# Design review: a minibinder for an Arthrobacter PKD domain-containing protein

Target, the PKD domain-containing protein or one domain of it: MITLEEFQKQPVVAATIVSQPLNFGLRNAHSNVYAEAQEQEFTFEFQDATIVLKARPVSYQWSYGDGTSATTATPGGPVEGNTFDTRTATSHQYAQTGEFNLTLTTFFAGDYSVDGGPFQPVAGEAAVQSQPHLMSIWRTRGHNVSENCIENPTGIGCEAPIR

Starting binder, 68 residues: KVIIFVDENGNEDADSEASEEDAEAALGLSEEELEALREEAVEQYIAEHGEKYDEEEVWKNIRIYLYE

Backbone model:
């Protein structure tokens, strides 16, 4: 019988955190963050038997680095278009500017086969933490070049007073 | 054609500028997201200054500033 202790000894690769945009977001906008994780298979000897163990991701615990957290059943995924206006299953809104370390713990369920027999479940789940993913959160402002000349008269294109 | 990055101390210099193309590549922005940045900058500018300015001129000349 393969216990959680033996499962946890296997070198399960952590999920990779991906964000759209890359390592960047806008304050109060949606940041589409998602996980890339795959089923993994390990073959090893245990108590004179050959074990084939499959690890599959089943849940995702997010720590956003801003004091908030969430758990999702889905890894999420990429979206096309304007992610700032798109809530996804795994997206997050940062309320402050700054640099935040987003971390993820992925929980893997295990199933194993003994000497080529039928697969049976491991009781419990292996928790595997990702490398931190930096989220640099900014806010925007626009400046018309003509108005900029009042505040910065040496600016490029300063030809007329701003009204 | 440029995006200006203003650090936490309010500094903006030539080393804190990036072309829109360079910022798009570095930040992984879609074309739609880059347009969304420009739209937000224009909307904020117009909201602060009302209808006194030609909207077409604002769209033509707006500079996007990002504050940390």

The site combines an exposed strand with a hydrophobic patch. The binder's C-terminal strand runs along target residues W138 to V145, hydrogen bonding to the backbone of R139, R141 and H143. Binder helices 2 and 3 and their connecting loop cover target P21, F24, L26 and F84.

All structures and binding effects here come from computation rather than measurement. Each mutant is built on, and compared with, the best binder so far, called the incumbent.

## 1. A41->D/Q44->W/Y65->W/L66->F

Taken together, these substitutions are predicted to strongly disfavor binding. In the incumbent, Y65 pairs with the backbone of target R141, L66 rests on target W138 and T140, Q44 grazes T140, and A41 has no steady contact. The mutant cannot be placed reliably on the target. Added bulk or charge may be responsible, but no substitution can be singled out.

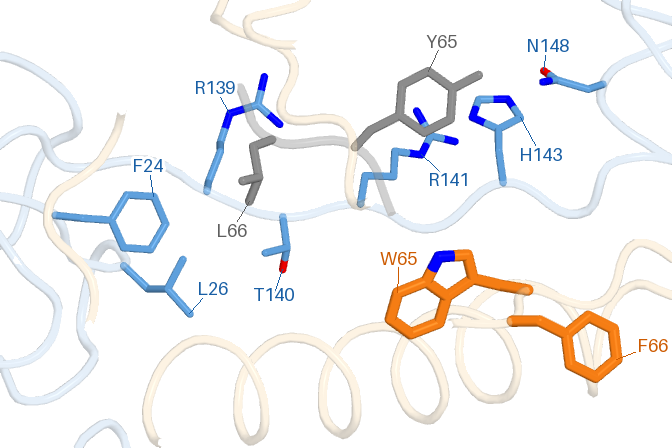
Y65->W/L66->F laid onto the incumbent's pose near target F24, T140 and R141, with old side chains gray, new ones orange and target residues blue. Throughout, dashed lines are the polar contacts of just the one model drawn; only those that persist from model to model count as bonds in the text.

## 2. L66->W

With L66->W, the binder is predicted to hold the target more loosely. Leucine touches target W138 and T140, whereas tryptophan keeps only W138. The pose shifts, and binder R63 loses its backbone hydrogen bond to target H143, although binder I4 gains one to target R141. The indole is probably too large to fit without disturbing the strand pairing.

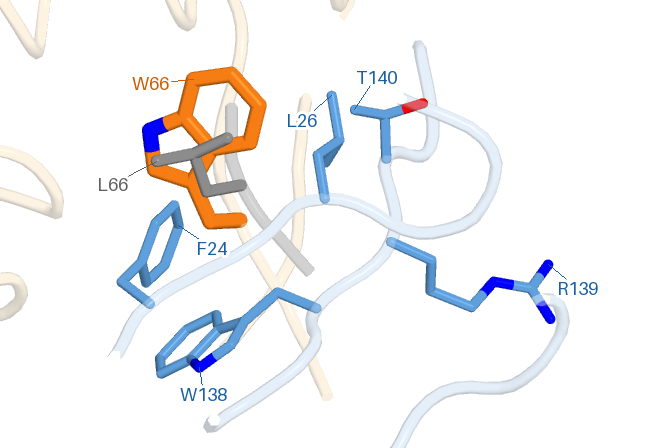
L66->W beside target F24, W138 and T140.

## 3. I64->F

What happens to predicted binding with I64->F is that it goes up. Isoleucine only brushes target R141, while phenylalanine lies against target G142. Glycine has no side chain, so it plausibly leaves room for a ring to cover the backbone. The pose adjusts, bringing binder Y53, V58 and N61 onto target I156 and taking binder F5 off target W138. This mutant becomes the incumbent.

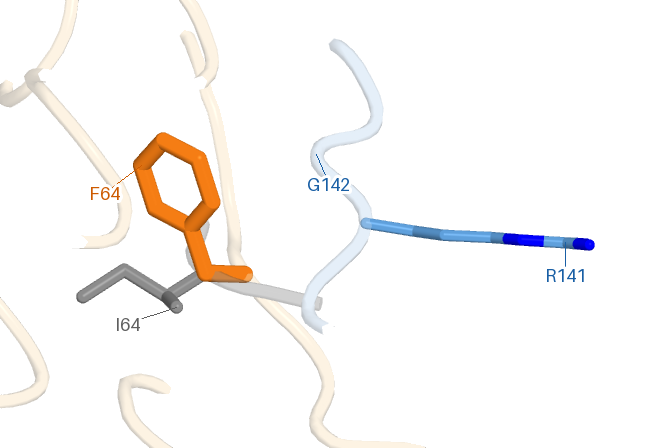
I64->F beside target R141 and G142.

## 4. E21->D/E43->Q/Y45->F/F64->I

For this mutant, predicted affinity falls relative to the incumbent. Restoring isoleucine at binder position 64 trades the contact on target G142 for one on T140. On helix 3, F45 touches target G142 and I156 but lacks the hydroxyl to bond with the backbone of target G157. Q43 removes a like charge near target D85, and position 21 stays off the interface. Given mutant 3, the reversal at 64 likely contributes to the loss.

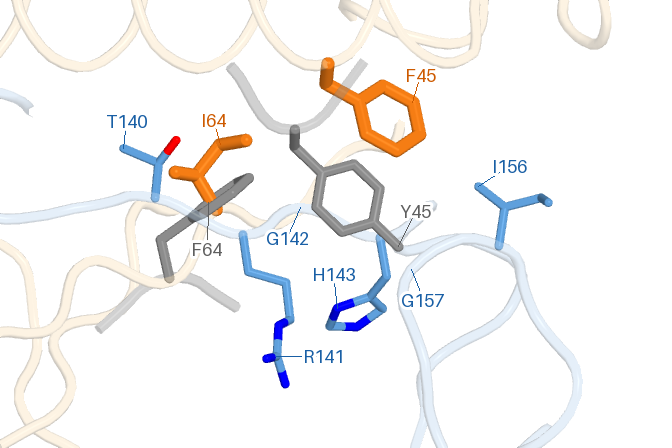
Y45->F/F64->I near target T140, G142, I156 and G157.

## 5. N61->T/E68->N

As a pair, N61->T/E68->N appears in the model to disfavor binding heavily. On binder helix 4, T61 keeps the backbone bond to target V145, but exchanges a hydrogen bond to target N148 for one to N144 and leaves I156. The binder's terminal N68 stays on target W138 and bonds to the backbone of target G98 and I137. Helix 3 meanwhile loses contacts with target P21 and A29 and a hydrogen bond to N82, so the new polar contacts seem not to repay the losses.

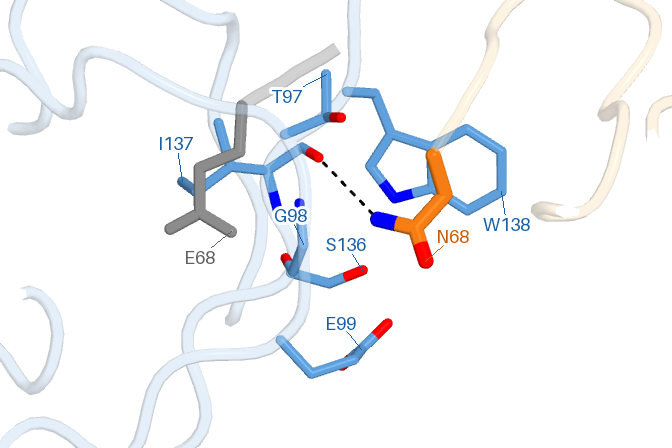
E68->N near target G98, I137 and W138, with the old binder laid onto the new pose.

## 6. L27->F

With L27->F, the binder is expected to hold the target far more loosely. L27, on binder helix 2, sits against target F24 and W138, and the mutant has no dependable pose. A ring is chemically reasonable beside these aromatics, so the trouble may be its fit in this particular binder. The contacts do not settle the cause.

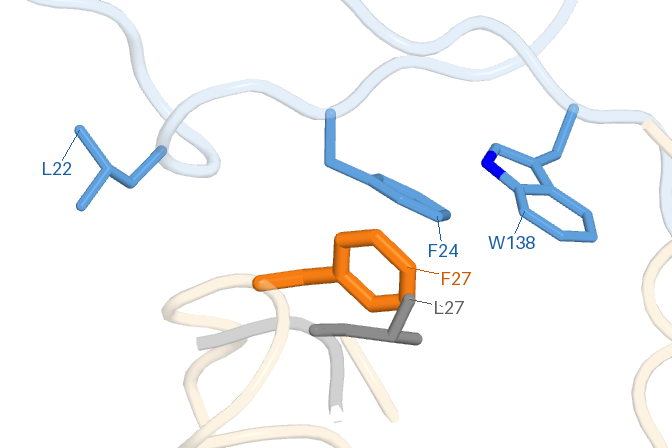
L27->F with target L22, F24 and W138.

## 7. Q44->E

With Q44->E, computed binding goes down sharply. Q44, on binder helix 3, hydrogen bonds to the backbone of target R27, and the mutant yields no trustworthy complex. Glutamate has nearly the same shape but cannot donate a hydrogen bond. The likely problem is a negative charge facing a carbonyl that needs a donor.

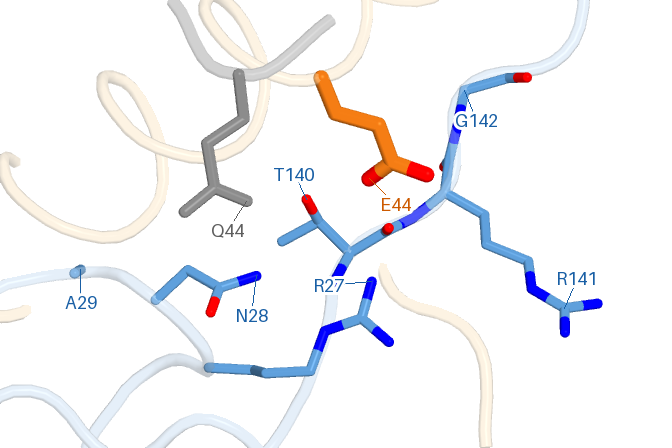
Q44->E laid onto the incumbent's pose near target R27, N28 and T140.

## 8. L27->F/E57->D/R63->H/Y67->I

For this mutant, modelled affinity rises, and it becomes the incumbent. Binder F27 touches target F24 and W138, as leucine does. H63 and I67 preserve the backbone bonds to target H143 and R139 and the packing on V145, R139 and R141, while D57 draws back from target I156.

Binder E40 and E68 no longer sit close to target D85 and E99, which may ease repulsion, but the contacts do not identify which substitution helps. L27->F, so damaging alone, is carried forward here, suggesting that its effect depends on the rest of the binder.

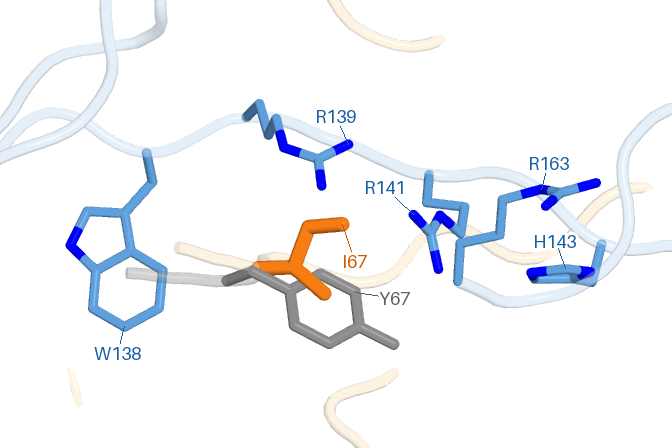
Y67->I beside target W138, R139 and R141.

## 9. E32->Q/V58->A/F64->M/E68->K

Taken as a set, these substitutions are predicted to disfavor binding. Binder K68 forms a salt bridge with target E99, and Q32 reaches target G81 and N82. However, M64 gives up target G142, A58 loses a marginal touch on target I156, and the shifted pose takes binder F27 off target W138. A probably exposed salt bridge seems a poor trade for that packing.

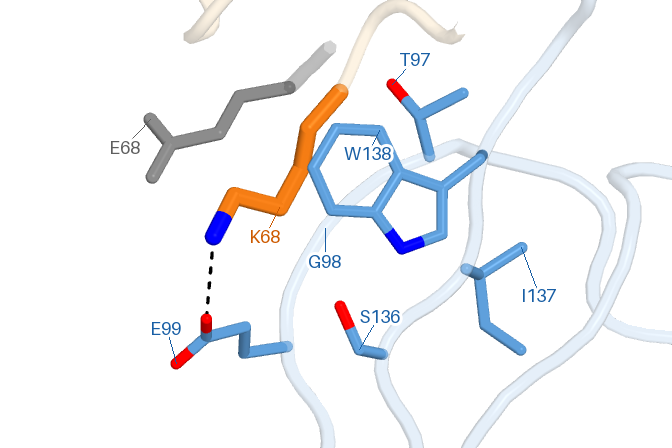
E68->K near target G98, E99 and W138.

## 10. K52->R

With K52->R, the binder is predicted to hold the target about as well as the incumbent does. Neither side chain makes steady contact with the target from this loop, and the positive charge is conserved. The substitution is not kept.

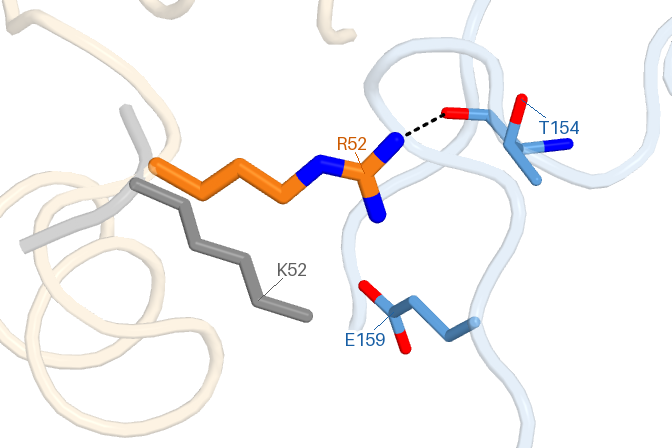
K52->R with target T154 and E159.

## 11. F5->P/E40->A

What happens to computed binding with F5->P/E40->A is that it goes up. On binder helix 3, E40 lies against target L26, A29 and F84. Alanine keeps only F84, and binder Q44 now reaches target L26. Removing a carboxylate from a hydrophobic patch plausibly lowers the cost of burying it. Binder position 5 has no steady contact before or after, though proline could help by stiffening its loop. Both substitutions enter the incumbent.

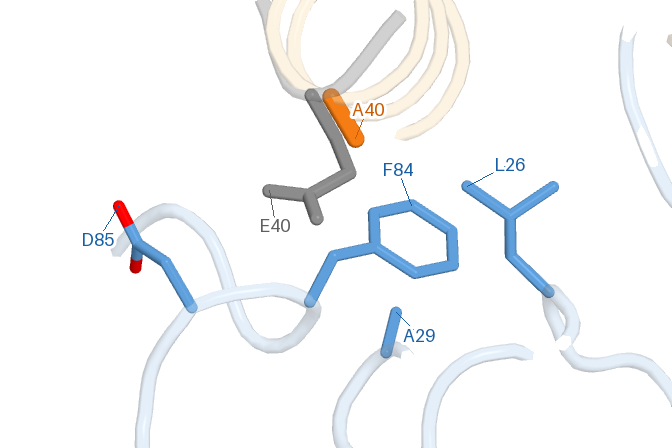
E40->A beside target L26, A29, F84 and D85.

## 12. Y45->N/N61->R

For the Y45->N/N61->R mutant, predicted affinity falls steeply. Binder Y45 covers target G142, which the shorter asparagine scarcely reaches. R61 keeps the backbone bond to target V145 and leans on that residue, but loses the hydrogen bond to target S146 and the contact with I156. The pose moves, and binder I62 leaves target H143. Either substitution could account for the drop.

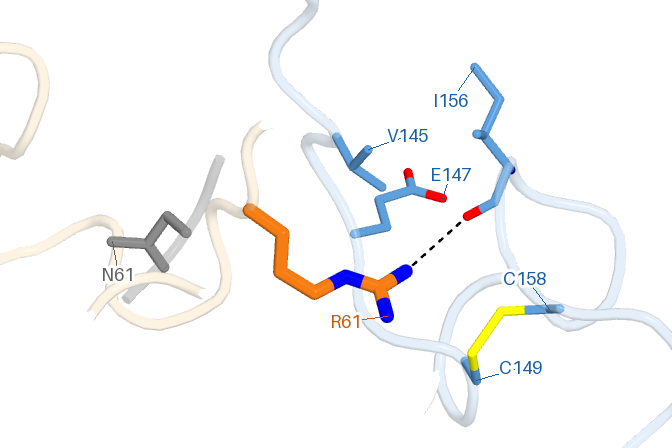
N61->R near target V145, E147 and I156, with the old binder laid onto the new pose.

## 13. E68->Q

Taken on its own, E68->Q appears binding-neutral in the model. Glutamine stays on target W138 and hydrogen bonds to target E99, S136 and the G98 backbone, while the backbone bond to target R139 disappears. At the chain's end, such bonds may do little more than replace bonds to water. The incumbent keeps E68.

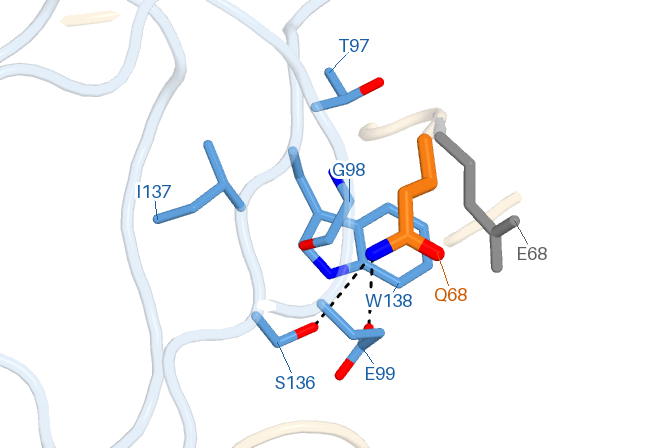
E68->Q near target G98, E99, S136 and W138.

## 14. E43->M/K60->Q/I62->S/E68->A

With these substitutions, the binder is expected to hold the target more loosely. Binder I62 spans target G142, H143, N144 and I156, whereas serine retains only N144, with a hydrogen bond, in a shifted pose. A68 keeps target W138 but loses the bond to R139, M43 removes the like charge near target D85, and position 60 stays out of contact. Lost packing at 62 is the most plausible cause, though it is not isolated.

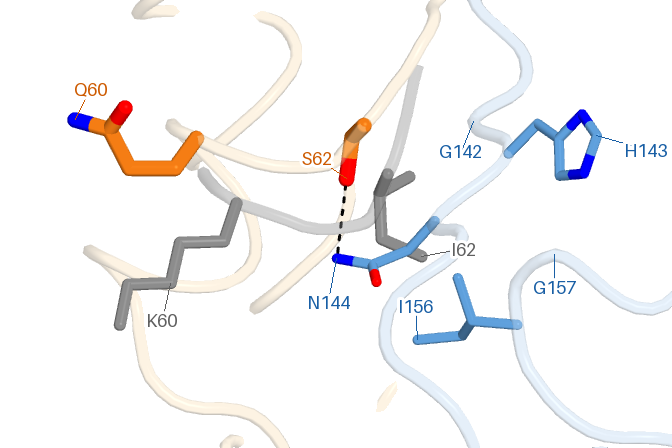
I62->S/K60->Q near target G142, H143, N144 and I156.

## 15. E12->D/F27->W/L29->I/I62->R

Predicted binding goes far down with this combination. The pose shifts, and binder W27 and I29 both keep target F24 but lose target W138 and P21, respectively. R62 holds target H143 and N144 while leaving G142 and I156. Binder position 12 remains off the interface. Packing thins in both parts of the site, which may explain the size of the loss.

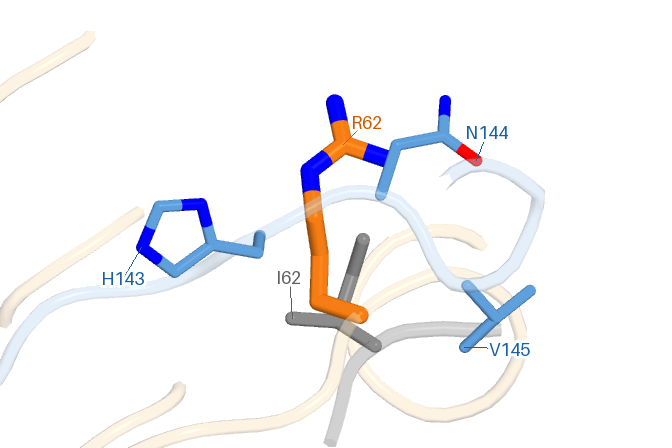
I62->R near target H143, N144 and V145, with the old binder laid onto the new pose.

## 16. A40->L/A41->T

For the A40->L/A41->T mutant, computed affinity falls far below the incumbent's. Binder L40 still touches target F84, and T41 turns a packing contact with target T140 into a hydrogen bond. Yet the pose changes, and binder A36 and E39 lose their hydrogen bonds to target N82. The larger side chains probably keep helix 3 from seating as before.

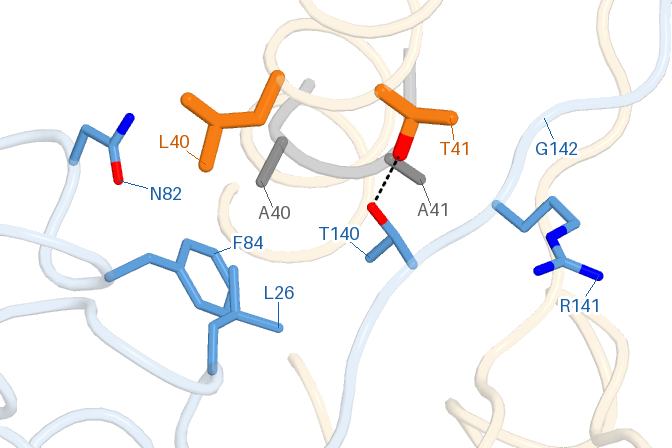
A40->L/A41->T near target L26, N82, F84 and T140.

## The resulting design

Mutant 11 is the best design overall and is predicted to bind far better than the start. It carries F5->P/L27->F/E40->A/E57->D/R63->H/I64->F/Y67->I, accumulated from mutants 3, 8 and 11.

Final binder: KVIIPVDENGNEDADSEASEEDAEAAFGLSEEELEALREAAVEQYIAEHGEKYDEEDVWKNIHFYLIE

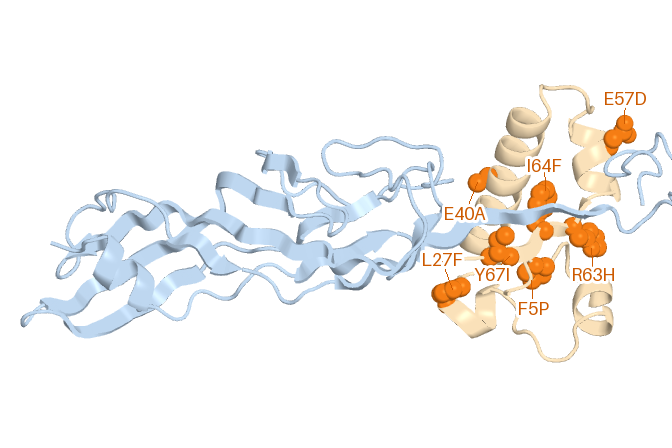
The final complex, with the target pale blue, the binder pale orange and side chains that differ from the start as orange spheres.

## What the target wants

The predictions favor a binder whose residues 61, 63, 65 and 67 pair with the backbone of target V145, H143, R141 and R139. Around that pairing they favor nonpolar cover: binder F64 and Y45 over target G142, I62 reaching target I156, and L66 against target F24 and W138. Phenylalanine at 64 is the only gain isolated by a single substitution, and the preferences at 45, 62 and for asparagine at 61 are inferred from combined changes.

On the helical side, the models favor hydrophobic binder residues at 27, 29 and 37 against the target's P21, F24, L26 and F84 patch, alanines at 40 and 41, and a hydrogen bond donor such as glutamine at 44. Phenylalanine at 27 is tolerated only alongside other changes.

The predictions argue against an acid at binder position 44 and tryptophan at 66. Less directly, they disfavor polar or charged residues at 62, loss of the ring at 45 or 64, and enlarging the alanine pair at 40 and 41. Extra polar contacts from position 68 bring no predicted gain, so strand pairing and close packing take priority.